A lone tryptophan marked the binding site on the target, a TPM domain-containing protein from Bacteroidota. It sat on a helix beside an exposed strand, whose backbone paired with the first strand of an 80-residue minibinder. Nothing was measured in the laboratory: every structure and every outcome was a computed prediction.

Target sequence: MVDFFTPEQEARIIEAIRLAEECTTGEIRVHLETDAKVDAITESKKVFQQLGMHKTKFRNGVLILLEISRREFAIIGDEGIDAVVTEDFWKEERDLMQNHFRQQDFAGGICLAIQQIGAKLKRHFPAEDSGENENELPNTISIN

Starting binder, the initial lead: MLTPEERAERRRERREELLANGITEAEVEAAFAILDQADSLRGIMVFRFDEATGEYRLVVVLRFRRTPDGEYELEYELAN

The predicted pose of the binder on its target:
């Protein structure tokens, strides 16, 4: 079975991405890797490039990668977002995600991470108006 | 500024620490492969299911940072 999220949980994640991207030039994507052969670090590099996430104008793409069979998650921020976040940001994300995953609230934890990442993206990479904020990537969950 | 020998020793120390804290050899090699390619700076946060506790737990936070001399260095934070 490749269904990790219920349709309701998928809809929550998709809406969280839409809301987070509304006011920023940054892109956020969630990728489910159902048949991962390698660790999340190796796979995240491959998927980040396959989704074209390095092609954002300000290098401000964020990927949340889930390896279902290996039961691993990774969050990857490109250099533009890594350059404007502090060590405290990553510690806050770590603590928040860990608390939710401990309670098996994976969709809730992912949605909160998207929300916090979106707030950071809005602050550092604001969209100037809707005509100039072109989305170069799909606004969906991808599955491989 | 670190010499090539100092960078190698630092990498060896970091490798040993990561392995001692449950990071797999494959994961360590993946992190250093990203560092060696120097094609972008990234932050990566990894969670893994822990059979002993029945929870997903933070494994590592990796950051690929540029040093003042223009080289790349792997920074990390472990769960424990």
């Amino acid at each position: 079975m490749v269904d990790f999220f219920t349709p309701e949980q998928e809809a929550r994640i998709i809406e969280a991405i839409r809301l987070a991207e509304e006011c920023t030039t940054g892109e956020i994507r969630v990728h489910l890797e159902t048949d991962a052969k390698v660790d999340a670090i190796t796979e995240s590099k491959k998927v980040f490039q396959q989704l074209g996430m390095h092609k954002t104008k300000f290098r401000n793409g964020v990927l949340i990668l889930l390896e279902i069979s290996r039961r691993e998650f990774a969050i990857i921020g490109d250099e533009g977002i890594d350059a404007v976040v502090t060590e405290d940001f990553w510690k806050e994300e770590r603590d928040l995600m860990q608390n939710h995953f401990r309670q098996q609230d994976f969709a809730g934890g992912i949605c909160l991470a998207i929300q916090q990442i979106g707030a950071k993206l809005k602050r550092h990479f604001p969209a100037e108006d809707s005509g100039e904020n072109e989305n170069e990537l799909p606004n969906t969950i991808s599955i491989n | 500024m670190l010499t090539p020998e100092e960078r190698a020793e630092r990498r060896r120390e970091r490798r040993e620490e990561l392995l001692a804290n449950g990071i797999t050899e494959a994961e360590v090699e993946a992190a250093f492969a990203i560092l060696d390619q120097a094609d972008s700076l990234r932050g990566i946060m990894v969670f893994r299911f822990d059979e002993a506790t029945g929870e997903y737990r933070l494994v590592v936070v990796l950051r690929f940072r540029r040093t003042p001399d223009g080289e790349y260095e792997l920074e990390y934070e472990l769960a424990n």

Residues belong to the binder unless labelled as the target's.

The first variant combined R42H and R48K in strand 1, where R42 lay against target F48 and I76, and R48 formed a salt bridge with target E72. It was predicted to roughly match the current lead. H42 touched target K45 and I76, and K48 met target E72 without the bridge, suggesting that this ion pair was dispensable.

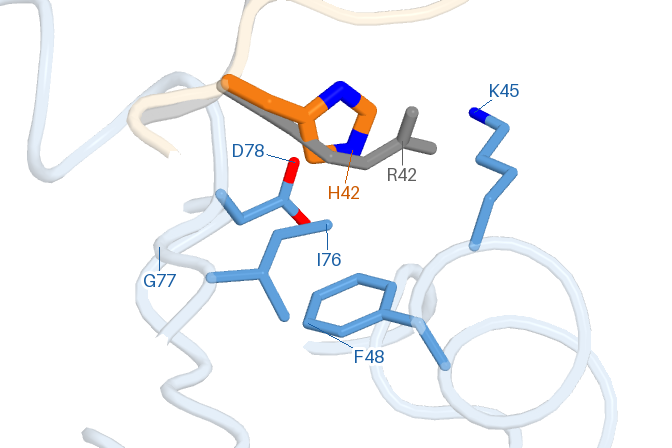
R42H near target K45, F48 and I76, with the old side chain gray, the new one orange and target residues blue. Throughout, dashed lines are the polar contacts of just the one model drawn; the discussion ignores those that don't recur across predictions.

E27D shortened a helix 2 residue touching target D39 and I41, while I44M replaced a strand 1 residue resting on target I76. The variant lost much of its predicted affinity. No reliable pose emerged, possibly because flexible methionine supported the pairing strand less well than isoleucine.

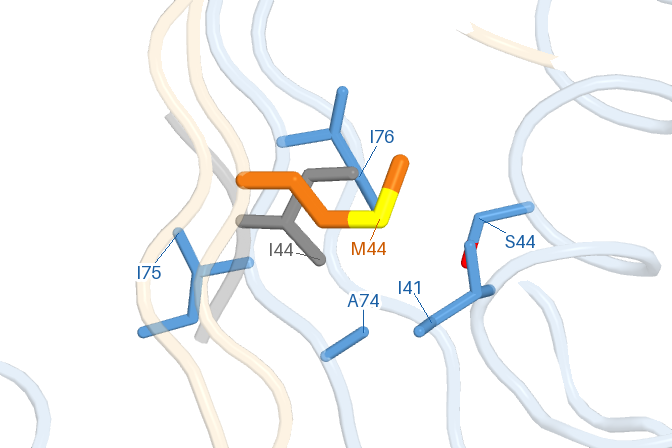
I44M among target I41, A74 and I76.

The binder was next altered by F47Y and L58E. F47 in strand 1 contacted target F73, R94, M97 and Q98, and L58 in strand 2 touched target R94. The modelled grip loosened sharply. The binder could not be placed confidently; adding polar groups near a partly hydrophobic patch may have been costly.

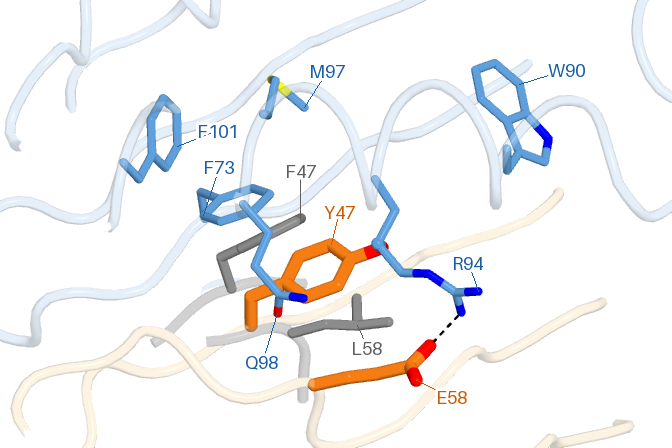
F47Y and L58E beside target F73, R94, M97 and Q98.

E27Q removed a negative charge near target E72, and Q37E added one where helix 2 hydrogen-bonded to target K45. Carrying both, the binder was expected to bind worse than the current lead. Q27 gained a hydrogen bond to target E72 and E37 a salt bridge to target K45, favorable-looking contacts that left the decline unexplained.

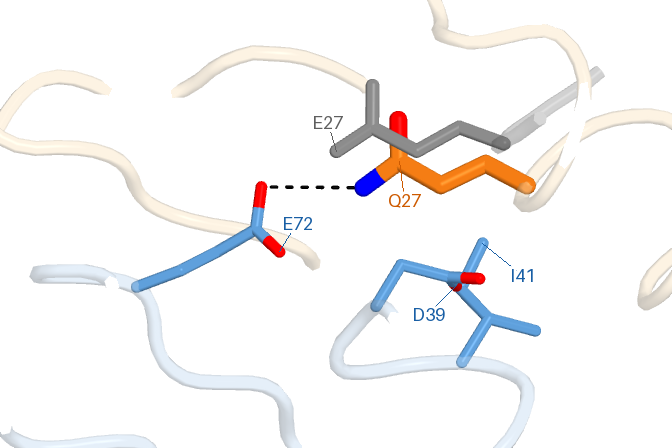
E27Q with target D39, I41 and E72.

L41I and T53A changed two loops. L41 had touched and hydrogen-bonded to target E79, whereas T53 made no lasting contact. In the prediction, this variant engaged the target more strongly than the current lead did, and replaced it. I41 settled against target K45, F48 and I76, and R42 gained a backbone hydrogen bond to target G77. Hydrophobic burial plausibly helped, although the effect was not separated from that of A53, which stayed off the interface.

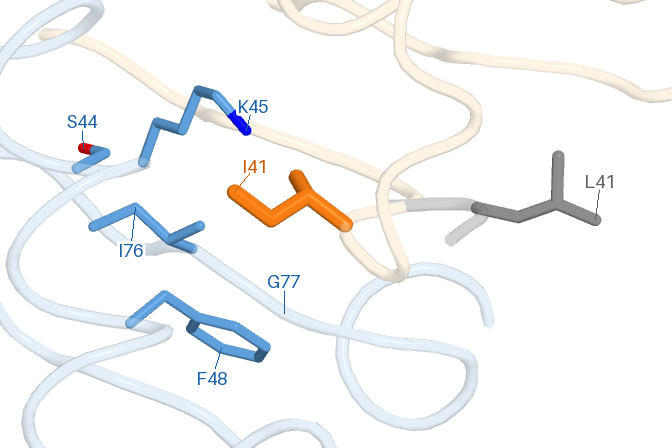
L41I near target K45, F48 and I76, with the old binder laid onto the new pose.

G54R and L58K introduced positive charges at strand 2 positions that had no stable target contact in the current lead. Together they weakened the computed interaction. Neither new residue made a steady contact either, so the cause was unclear, though R42 shifted from target D78 to D82 and V46 left target I41.

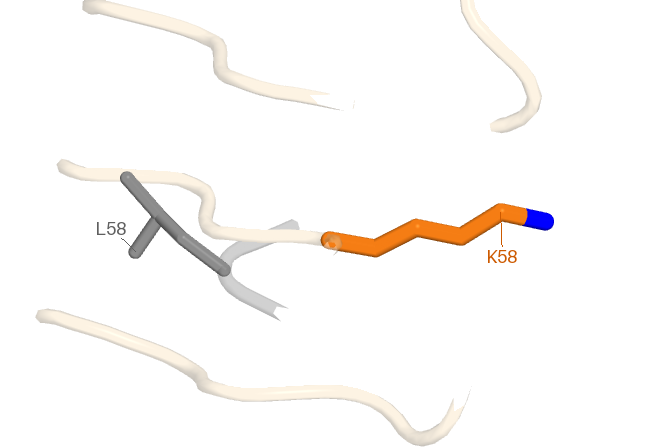
L58K, with the old binder laid onto the new pose and no target residue close enough to draw.

I44V trimmed the side chain on target I76, and E51V replaced a loop residue salt-bridged to target R71. The pair was predicted to underperform the current lead by a wide margin. No dependable complex formed, perhaps because strand packing and an ion pair were sacrificed together.

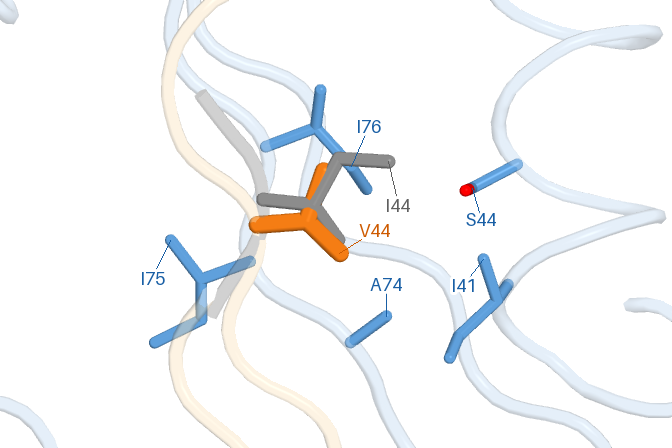
I44V among target I41, A74 and I76.

R42K changed a residue contacting target G77 and D78, while Y56L removed a strand 2 ring lying against target R71, F73 and F101. The variant approximately kept its predicted affinity and was not adopted. K42 preserved the backbone bond to target G77, and L56 touched target W90, R94, M97, Q98 and F101, so new packing may have offset the old.

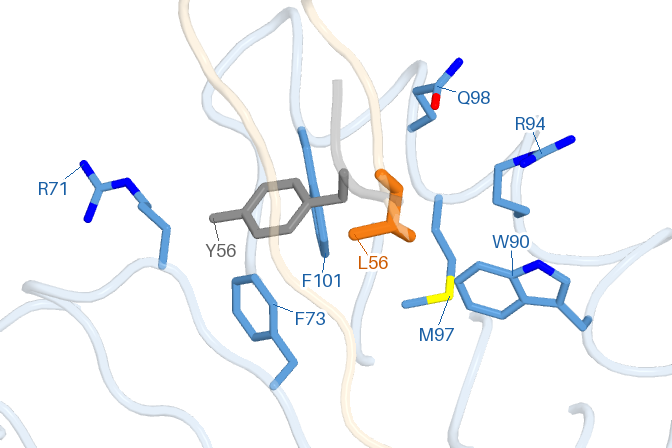
Y56L with target R71, F73, W90, M97 and F101.

E51W replaced the partner of target R71, and R57Y changed a strand 2 residue that only grazed target Q98. The binder's modelled hold became far looser. Its pose was uncertain, but this second removal of E51 hinted that the salt bridge mattered.

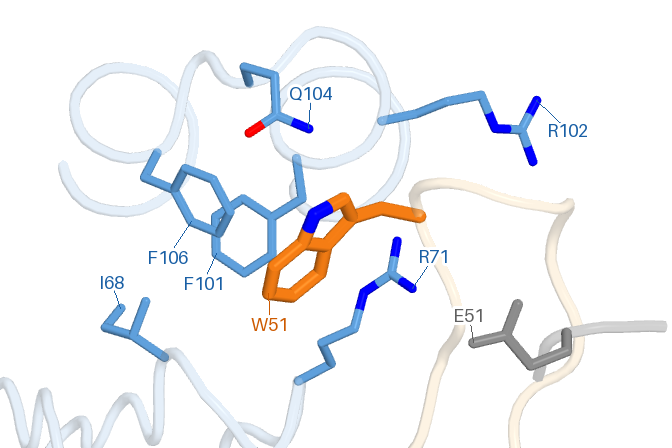
E51W near target R71, F101 and F106, with the variant laid onto the earlier design's pose.

F49V altered the end of strand 1, where F49 met target R71 through both packing and a backbone hydrogen bond. It came with E77F, at a strand 3 residue that brushed target W90. With these mutations, the binder was expected to bind far worse than the current lead. No trustworthy pose remained; valine may have been too small to cover the arginine's long side chain.

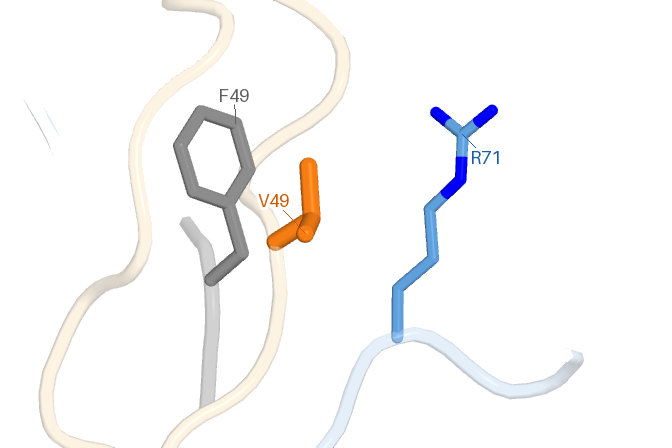
F49V beside target R71.

G43N and F47I both fell in strand 1. G43 and F47 paired with the backbone of target G77 and F73, respectively, and the F47 ring touched target F73 and R94. The variant was computed to engage the target more strongly and became the current lead. Both backbone bonds survived, N43 hydrogen-bonded to target D82 and leaned on target W90, and I47 contacted target M97. Either the added polar contact or a strand-favoring, nonpolar isoleucine could have contributed.

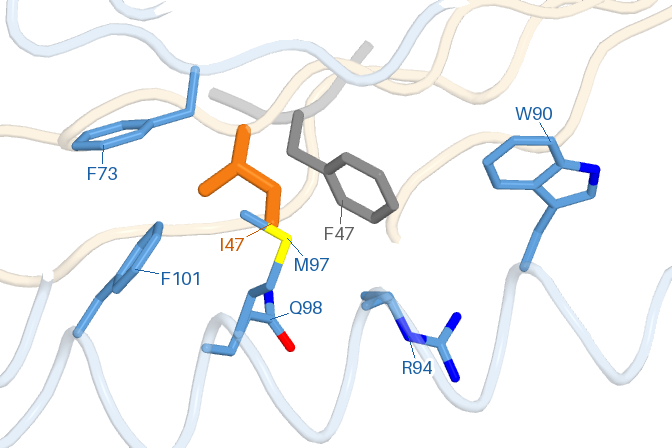
F47I among target F73, R94 and M97.

V46T placed a hydroxyl where strand 1 touched target I41 and E72, and L58T placed another where the current lead touched target R94. The combination greatly weakened the predicted interaction. T46 contacted target A74 instead, T58 added hydrogen bonds to target Q98, and V61 lost target W90. The new polar bonds apparently did not repay the lost packing.

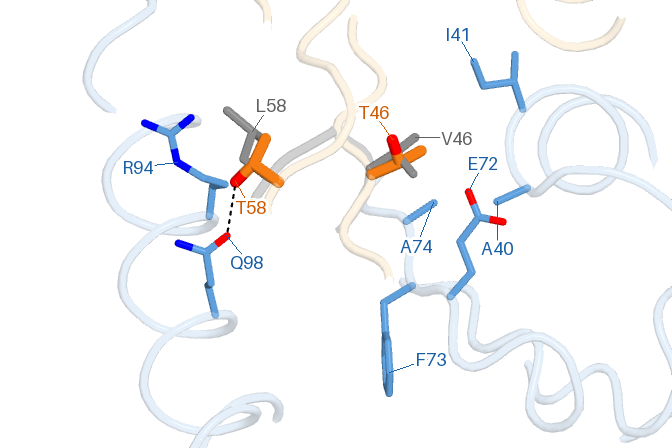
V46T and L58T with target I41, A74, R94 and Q98.

A38R changed a loop residue with no regular target contact, and R63Y a strand 2 residue that skimmed target E87. The predicted standing was about level with the current lead, which was retained. Y63 reached target W90 without evident benefit, and R38 remained unengaged.

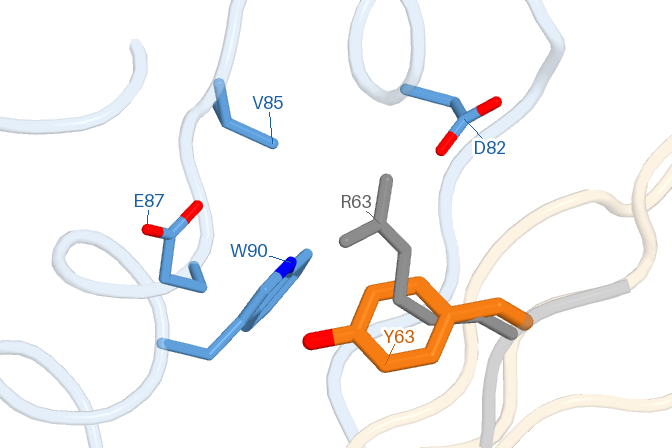
R63Y near target E87 and W90.

I41L restored leucine where isoleucine lay against target F48 and I76, and L58P altered the residue touching target R94. The variant's computed affinity fell steeply. L41 abandoned the hydrophobic patch for its earlier backbone bond to target E79, while P58 touched target R94 and Q98. The lost packing, strand distortion by proline, or both may have been responsible.

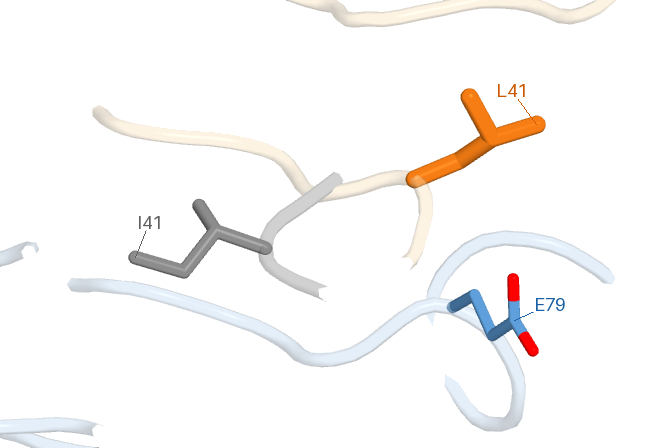
I41L beside target E79, with the old binder laid onto the new pose.

I34F enlarged a helix 2 residue resting on target K45, and V46Y enlarged one touching target I41 and E72. The predicted grip loosened. F34 added target I41, and Y46 reached target A40 and hydrogen-bonded to target E72, but E27 lost its contact with target I41. The rings may have crowded this part of the site.

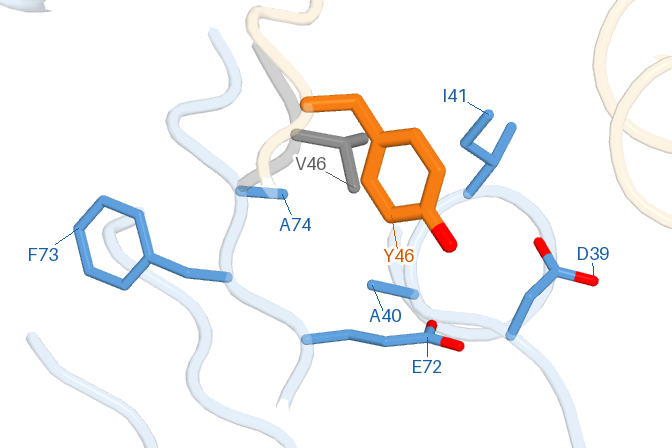
V46Y with target A40, I41 and E72.

E27Y replaced the acid lying against target D39 and I41, while M45V shortened a strand 1 residue spanning target I75, W90, E93 and R94. Carrying both, the binder was predicted to bind far worse than the current lead. Y27 hydrogen-bonded to target E72, which lost its salt bridge with R48. V45 kept its backbone bond but packed only against target R94, suggesting that methionine's reach had been useful.

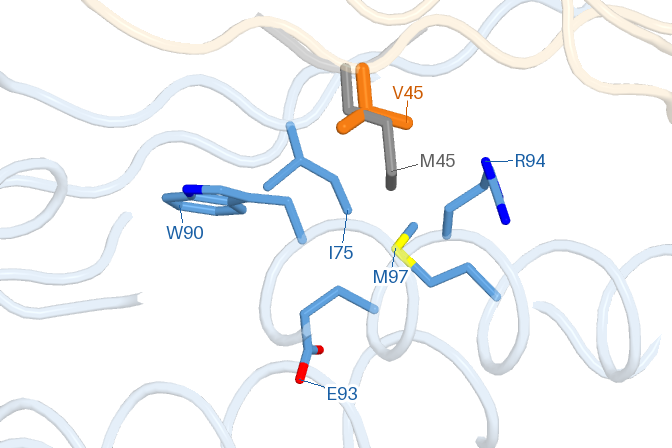
M45V among target I75, W90, E93 and R94.

The best design overall carried L41I, G43N, F47I and T53A. Its interface was modelled confidently, and it was predicted to bind far better than the starting binder.

Final sequence: MLTPEERAERRRERREELLANGITEAEVEAAFAILDQADSIRNIMVIRFDEAAGEYRLVVVLRFRRTPDGEYELEYELAN

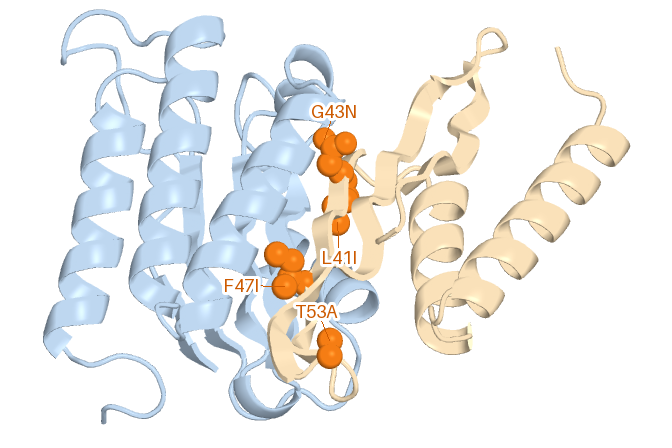
The final complex, with the target pale blue, the binder pale orange and side chains that differ from the start as orange spheres.

The predictions favored a binder whose strand 1 paired with the backbone of target R71, F73, I75 and G77, supported by fitted hydrophobic side chains. These were isoleucine at 41 for target F48 and I76, branched nonpolar residues at 44 and 46 for target I41, a long methionine at 45 for target W90, isoleucine at 47 for target M97, and a ring at 49 for target R71. The favored polar partners were asparagine at 43 for target D82 and glutamate at 51 for target R71. Positions 42, 48, 56 and 63 tolerated the changes tried.

Because mutations came in pairs, each positional preference remained an inference. The predictions argued against polar residues or proline in place of L58, hydroxyl-bearing residues at 46 or 47, and valine at 44, 45 or 49. Every variant replacing E27 also fared worse, despite that residue's acidic neighbors on the target. Extra hydrogen bonds and salt bridges did not reliably improve predicted binding, particularly when existing packing was lost.